How does an antibody grip a helical surface where positive and negative side chains sit among small greasy patches? Each charged group it buries gives up water and needs a partner in return. That is the problem posed by this site on a bacterial GIY-YIG nuclease family protein.

Target: MSWYIYIIRCKDNRLYTGITKDLERRVKEHNSGYGCRFTKYRTPVQLVHSEEVISRPEALKRELEIKSLRRVKKLELIG

Starting antibody Fv: VH: EVQLVQSGAEVKKPGASVKVSCKASGYTFTNYKMSWVRQAPGQRLEWMGYIFLLSGNAKYNEKFTGRVTITRDTSASTAYMELSSLRSEDTAVYYCAREPRSNPYDYEDYLDYWGQGTLVTVSS VL: DIQMTQSPSSLSASVGDRVTITCRASQDISSYLNWYQQKPGKAPKLLLYYASKLQSGVPSRFSGSGSGTDYTLTISSLQPEDFATYFCQQDYSTSETFGGGTKVEIK

This is the structural model for those sequences.
């Protein structure tokens, strides 16, 4: 089954990068305040980028890469 | 000590391809990104692209539009740059260069160690 | 792409002189600017990063300043080994670009 790397934009315009097997479910969890500590008080969030990969190890590698990018370079990725 | 050792000079005809290697030693290869930069005679340095060495994911300068491919072999601690459909204006010295490891507080994308360069000459 | 304009393109100087080289970006690059030294037949060598941070092993006579679009490399007292070409580079965007270089020659 597929894994996704995603970027969400928080209410305060901060960007959060994560991985999931189900994008729709995960965005809903973030918006309900039960996504993670970073997003808990920064809802609503908007999905702004996603990438599909075939495995969790590939998703984790890509998550690390995206997290290493400065905001300006993440925005280039988003468009 | 950090070393980047590149393959030797090459002479190519227009329309051919060239693949330059860059063997790294003295550090943990996959913790870094590797960039490729070229310098034509009397011209400024020109960034060609980089590769995340852990994943193999690469980003390219669109000027080269599908002609450049950057890869690596982690077991050999070696990065590669292949340039296809060579033209005379591709005559240049090609460098590999290491970017330091980034962290959340210090996004360091400068090129701290460079290979010795590989001259590629494209002539009929 | 962000265009990097260096000036002067060359200069002549004597040992002991203060040398100043400028680099202008076509847009604000928020101090994401690096300086390199290149001698004939050699690869570039990193001198400064993030406009003003000195790379390990680089003599303190090299310094950098600037912000926004305008940046300066200064050599406080030129030494014989400093005769070389100097390049700026922005790493603000993924599509990195270099200045045209400044050749520092013996007077």
């Amino acid at each position: 089954m597929s894994w996704y790397i995603y970027i969400i934009r928080c209410k305060d315009n901060r960007l959060y990068t994560g991985i999931t097997k189900d994008l729709e479910r995960r965005v809903k969890e973030h918006n309900s305040g039960y996504g993670c500590r970073f997003t808990k008080y920064r809802t609503p969030v908007q999905l702004v980028h996603s990438e599909e990969v075939i495995s969790r190890p590939e998703a984790l590698k890509r998550e690390l890469e995206i997290k290493s990018l400065r905001r300006v370079k993440k925005l280039e990725l988003i468009g | 000590e950090v070393q980047l050792v590149q393959s030797g000079a090459e002479v190519k005809k227009p329309g051919a391809s060239v693949k330059v290697s860059c063997k790294a030693s003295g550090y943990t290869f996959t913790n870094y990104k590797m960039s490729w930069v070229r310098q034509a005679p009397g011209q400024r340095l020109e960034w060609m692209g980089y590769i995340f060495l852990l994943s193999g994911n690469a980003k390219y300068n669109e000027k080269f539009t599908g002609r450049v491919t950057i890869t690596r072999d982690t077991s050999a601690s070696t990065a590669y740059m292949e340039l296809s459909s060579l033209r005379s204006e591709d005559t240049a010295v090609y460098y590999c260069a290491r970017e330091p490891r980034s962290n959340p507080y210090d996004y360091e994308d400068y090129l701290d160690y460079w290979g010795q360069g590989t001259l590629v000459t494209v002539s009929s | 792409d962000i265009q990097m304009t260096q000036s002067p393109s060359s200069l002549s100087a004597s040992v002991g002189d203060r040398v100043t080289i400028t680099c202008r970006a076509s847009q604000d690059i928020s101090s994401y600017l690096n300086w390199y030294q290149q001698k004939p037949g050699k690869a570039p060598k990193l001198l400064l990063y993030y406009a003003s941070k000195l790379q390990s092993g680089v003599p303190s006579r090299f310094s950098g300043s600037g912000s926004g679009t305008d940046y300066t490399l200064t050599i406080s007292s030129l030494q014989p080994e400093d005769f070389a070409t100097y390049f700026c580079q922005q790493d603000y965007s993924t599509s990195e670009t270099f200045g045209g270089g400044t050749k520092v020659e013996i007077k």

Antibody residues are labelled VH or VL and numbered sequentially along each chain; all others belong to the target. Every structure and change in binding here is computed, and none is measured.

## Variant 1: VH 52, VL 93 and 94

What's the binding verdict on VH F52R with VL S93H and T94D?

Prediction: unfavourable, with much weaker binding. In the starting design, VH F52 in CDR-H2 rests against target E65, while in CDR-L3, VL S93 grazes K73 and E76 and VL T94 hydrogen-bonds to E76. The variant has no reliable pose, so its contacts cannot be read or the blame divided.

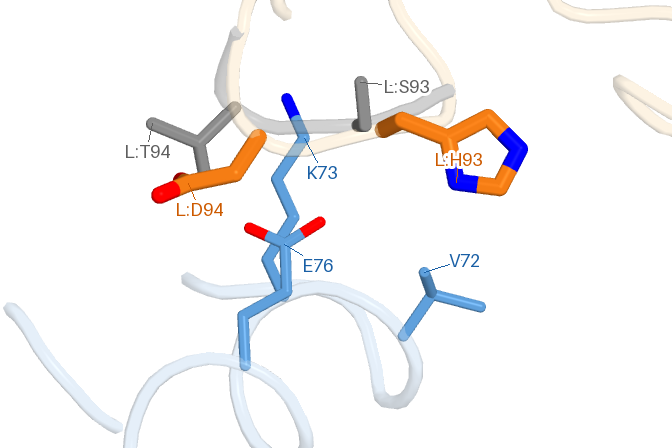
VL T94D and S93H, laid onto the earlier pose, near target V72, K73 and E76, with old side chains gray, new ones orange and target residues blue. Each close-up shows one of several predicted models, with close polar atoms joined by dashes; the text goes by what most predictions agree on, which may be fewer bonds.

## Variant 2: VH 109

Does VH D109Y favour or disfavour binding?

Prediction: it disfavours binding. VH D109 in CDR-H3 forms salt bridges with target R70 and K73. The new pose is uncertain, but a neutral, bulky tyrosine presumably cannot replace that charge pairing.

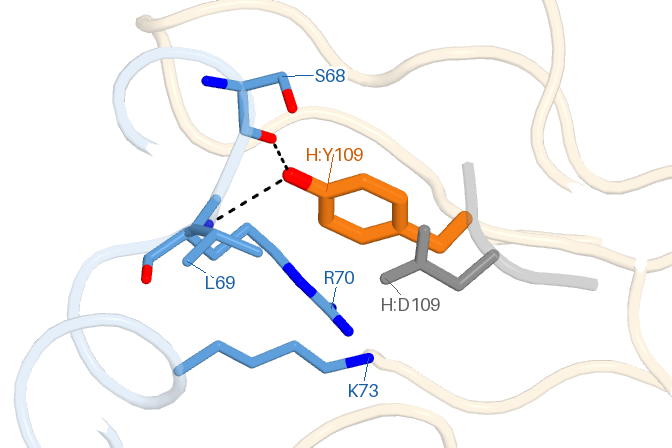
VH D109Y near target S68, L69, R70 and K73.

## Variant 3: VL 94

Might VL T94H bind more poorly?

Prediction: yes, poorer binding is expected. Threonine hydrogen-bonds to target E76 through both backbone and side chain. Histidine can also donate a hydrogen bond, but perhaps at the wrong reach; no dependable pose emerges to check.

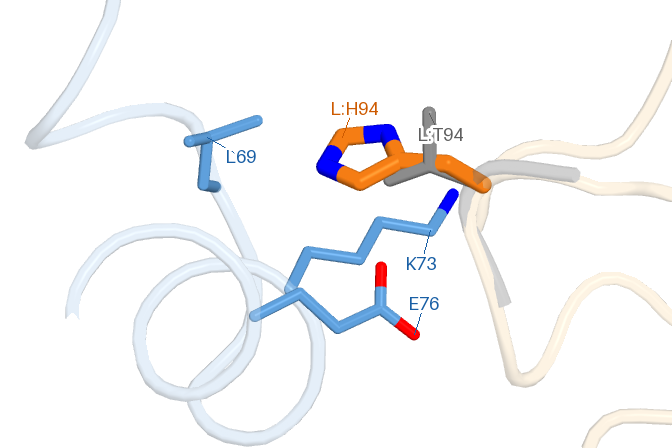
VL T94H near target L69, K73 and E76.

## Variant 4: VL 94

What's the verdict on VL T94V?

Prediction: unfavourable, with weaker binding. Valine keeps threonine's shape but swaps its hydroxyl for a methyl. Although the pose is unresolved, this suggests that the hydroxyl's bond to target E76 matters.

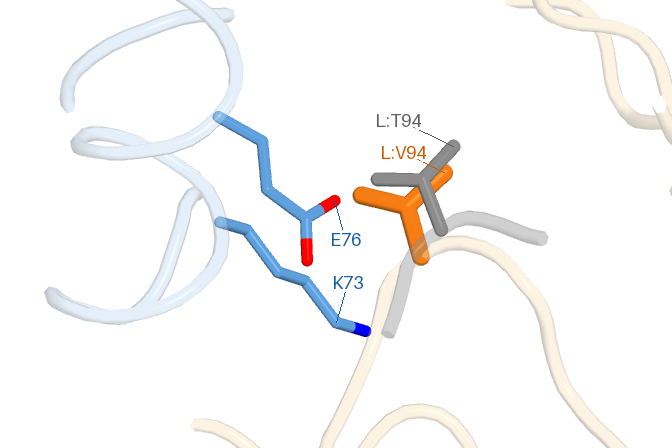
VL T94V near target K73 and E76.

## Variant 5: VL 94

Does VL T94D help or hinder binding?

Prediction: it hinders binding. Again the model settles on no pose. Aspartate probably fails to replace the hydrogen-bond donor, and may also repel target E76.

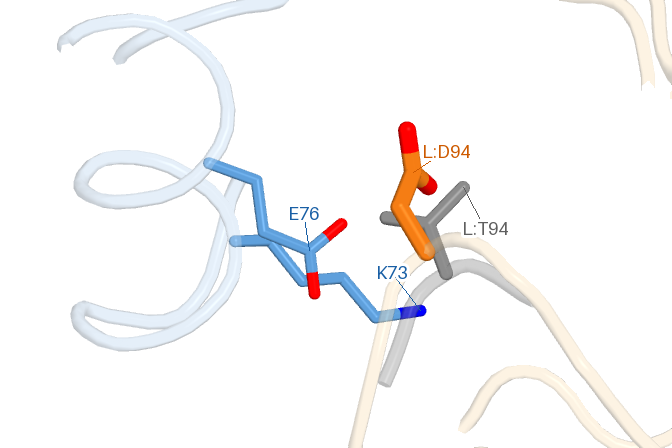
VL T94D near target K73 and E76.

## Variant 6: VH 54 and 107, VL 91

Should VH L54H and Y107F with VL D91G bind more poorly?

Prediction: yes, far more poorly. VH L54 lies against target K61, VH Y107 covers S68, L69 and R70, and VL D91 pairs with R70 while its backbone bonds to R70 and K73. With all these altered and no trustworthy pose, the cause stays open.

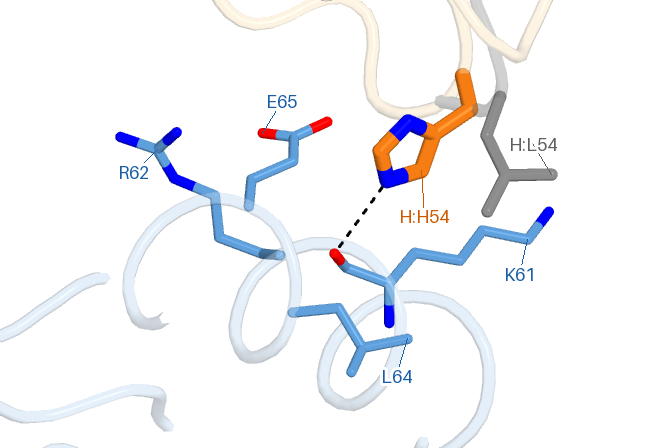
VH L54H near target K61, R62, L64 and E65.

## Variant 7: VH 55, 102 and 109

What's the verdict on VH S55T, S102T and D109A?

Prediction: unfavourable, with weaker binding. VH S55 hydrogen-bonds to target E65, and VH S102 only brushes S68. Removing the VH D109 salt bridges is a plausible cause, as in variant 2, but the pose is uncertain and the substitutions come together.

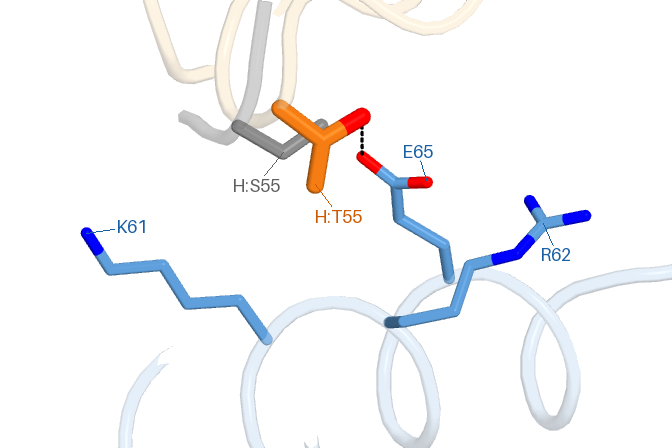
VH S55T near target K61, R62 and E65.

## Variant 8: VL 91

Does VL D91N favour or disfavour binding?

Prediction: it strongly favours binding. Asparagine gives up the salt bridge to target R70, keeps the backbone bonds to R70 and K73, and adds a hydrogen bond to K73. A neutral amide may be cheaper to bury, especially with VH D109 already available to pair with R70.

Elsewhere, VH N57 shifts from target E65 to R62, VH Y107 leaves S68 and L69, and VH K33 approaches the like-charged K73. This becomes the best design so far, and later variants keep the substitution.

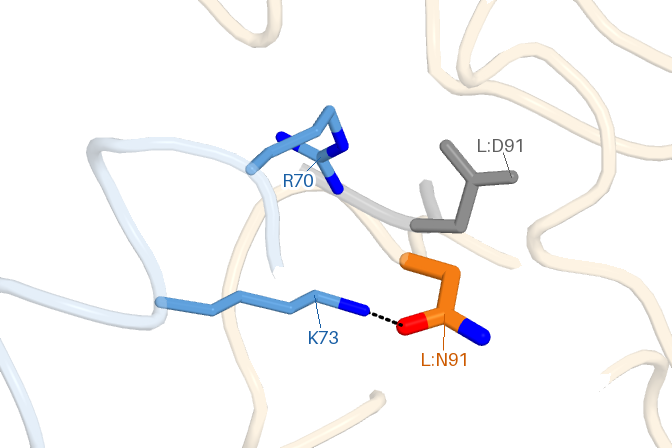
VL D91N near target R70 and K73.

## Variant 9: VH 54

Might VH L54V bind more poorly?

Prediction: yes, poorer binding is expected. Valine still meets target K61 and now touches E65 too, but VL N91 loses its backbone bond to K73. The shorter side chain may seat the antibody differently.

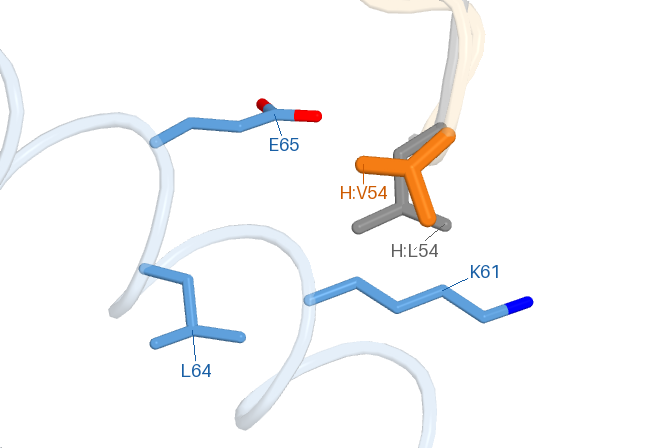
VH L54V near target K61, L64 and E65.

## Variant 10: VH 57, VL 32 and 94

What's the verdict on VH N57K with VL Y32Q and T94Y?

Prediction: unfavourable, with much weaker binding. Lysine replaces a hydrogen-bond partner of target R62 with a like charge, glutamine removes the CDR-L1 ring lying on R70, and tyrosine replaces the threonine bonded to E76. Any could hurt, and no firm pose is found.

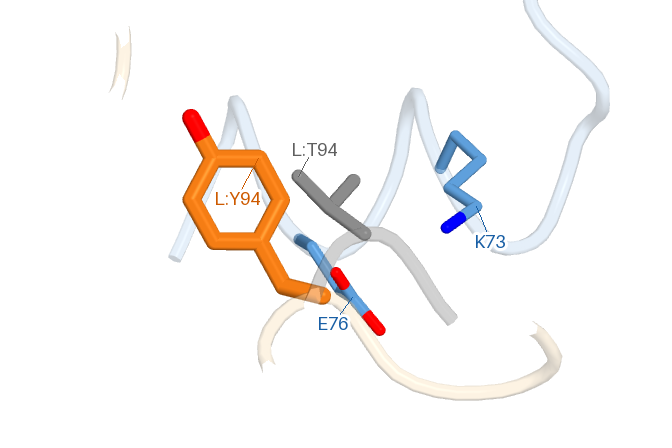
VL T94Y near target K73 and E76.

## Variant 11: VH 57

Does VH N57V help or hinder binding?

Prediction: it helps. Valine loses the hydrogen bond to target R62 but still nestles against it, and VH F52 gains contact with L69. Nonpolar packing seems to outweigh both the lost bond and VH K59 drawing near the positive R62. The substitution joins the best design so far.

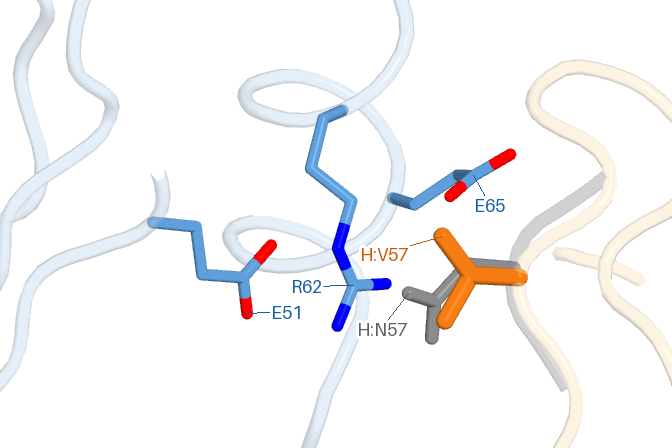
VH N57V near target E51, R62 and E65.

## Variant 12: VH 104

Should VH P104E bind more poorly?

Prediction: yes, it should. In the best design so far, this CDR-H3 proline sits against target S68 and R70. Glutamate merely grazes K74, and VH R101 loses contact with E65. Proline's rigid ring may help shape the loop.

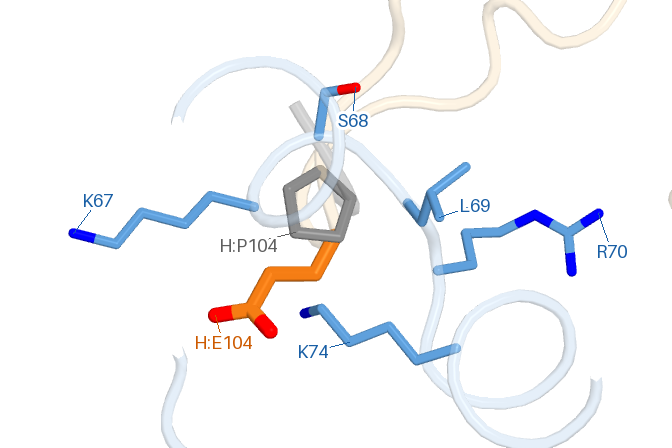
VH P104E near target K67, S68, L69, R70 and K74.

## Variant 13: VH 102 and 104, VL 92

What's the verdict on VH S102T and P104Y with VL Y92L?

Prediction: unfavourable, with weaker binding. VH T102 still skims target S68, and VL L92 keeps the backbone bond to R70 and the packing on V72. VH Y104, however, finds no lasting contact, VH R101 leaves E65, and VL N91 loses its backbone bond to K73. VH D109 regains its bridge to K73, evidently without compensating. Proline's loss is a suspect, though not isolated here.

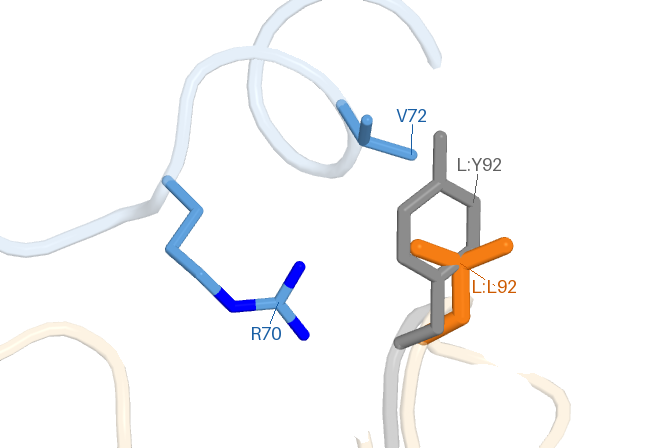
VL Y92L near target R70 and V72.

## Variant 14: VH 101

Does VH R101Y favour or disfavour binding?

Prediction: it disfavours binding. Arginine lies along target L64 and E65, whereas tyrosine reaches only E65, and VH P104 slips off S68. VH S102 gains a bond to the S68 backbone and VH D109 bridges to K73, so the contacts give no simple explanation. A stiff ring may fit less well than a flexible chain.

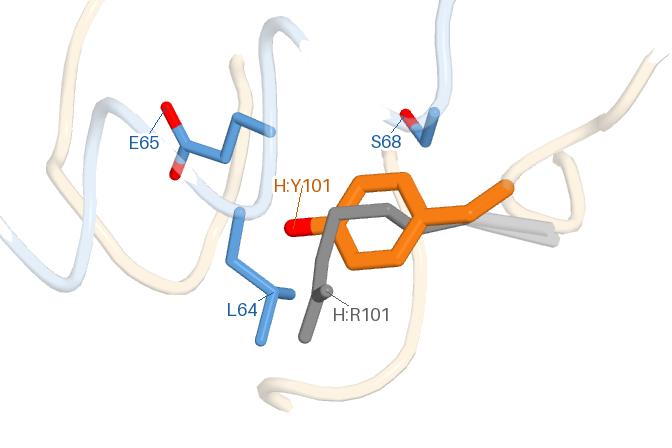
VH R101Y near target L64, E65 and S68.

## Variant 15: VH 99, 102 and 104

Might VH E99P, S102F and P104E together bind more poorly?

Prediction: yes, poorer binding is expected. VH F102 spreads over target L64, E65 and S68, but neither VH P99 nor VH E104 holds a contact. VH R101 leaves L64 and E65, and VH D109 trades R70 for K73. Since VH P104E is unfavourable alone, the phenylalanine cannot be judged from this.

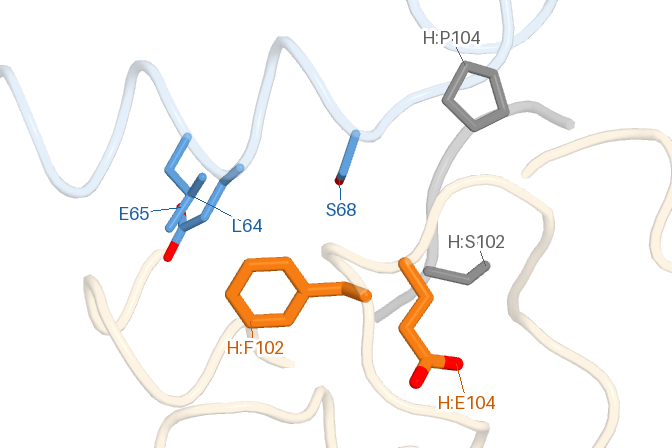
VH P104E and S102F near target L64, E65 and S68, with the old binder laid onto the new pose.

## Variant 16: VH 101 and 102, VL 93

What's the verdict on VH R101M and S102F with VL S93M?

Prediction: favourable, with stronger binding. VH M101 stays on target E65, VH F102 takes over L64, and VL M93 presses against E76, which serine hardly reached. VH P104 leaves S68 and R70, while VH D106 meets R70 and VH D109 bridges to K73. Added nonpolar packing is a likely reason, though no substitution can claim it alone. All three are kept.

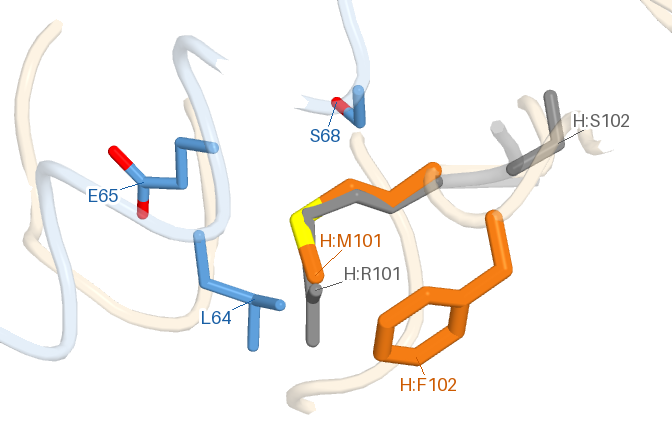
VH R101M and S102F near target L64, E65 and S68.

## What the target wants

The best design overall carries VH N57V, R101M and S102F with VL D91N and S93M. It has a confidently modelled interface and is predicted to bind far better than the start.

Final design: VH: EVQLVQSGAEVKKPGASVKVSCKASGYTFTNYKMSWVRQAPGQRLEWMGYIFLLSGVAKYNEKFTGRVTITRDTSASTAYMELSSLRSEDTAVYYCAREPMFNPYDYEDYLDYWGQGTLVTVSS VL: DIQMTQSPSSLSASVGDRVTITCRASQDISSYLNWYQQKPGKAPKLLLYYASKLQSGVPSRFSGSGSGTDYTLTISSLQPEDFATYFCQQNYMTSETFGGGTKVEIK

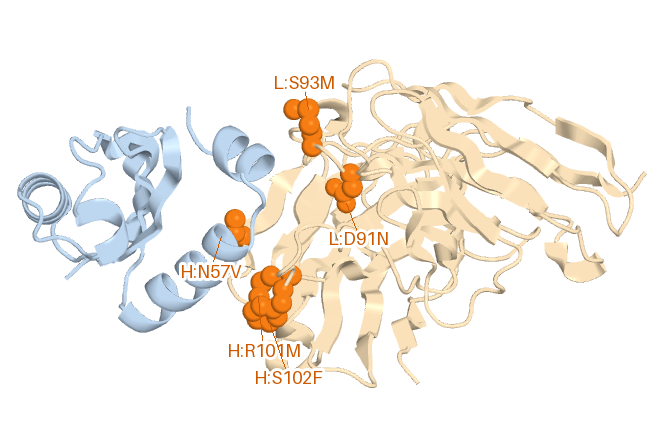
The final complex, with the target pale blue, the binder pale orange and side chains that differ from the start as orange spheres.

Around target R70 and K73, the predictions favour an acid at VH 109 and a neutral amide at VL 91, with VL Y32 and Y92 covering R70 and V72. Target E76 appears to want the small hydroxyl of VL T94.

Along the target helix from K61 to E65, they favour mostly nonpolar packing from VH F52, L54 and V57, with VH S55 bonding to E65. VH M101, VH F102 and VL M93 are favoured as a set.

They argue against replacing VL T94, removing the charge at VH 109, shortening VH L54, putting tyrosine at VH 101, or exchanging VH P104, even though that proline ends up off the target.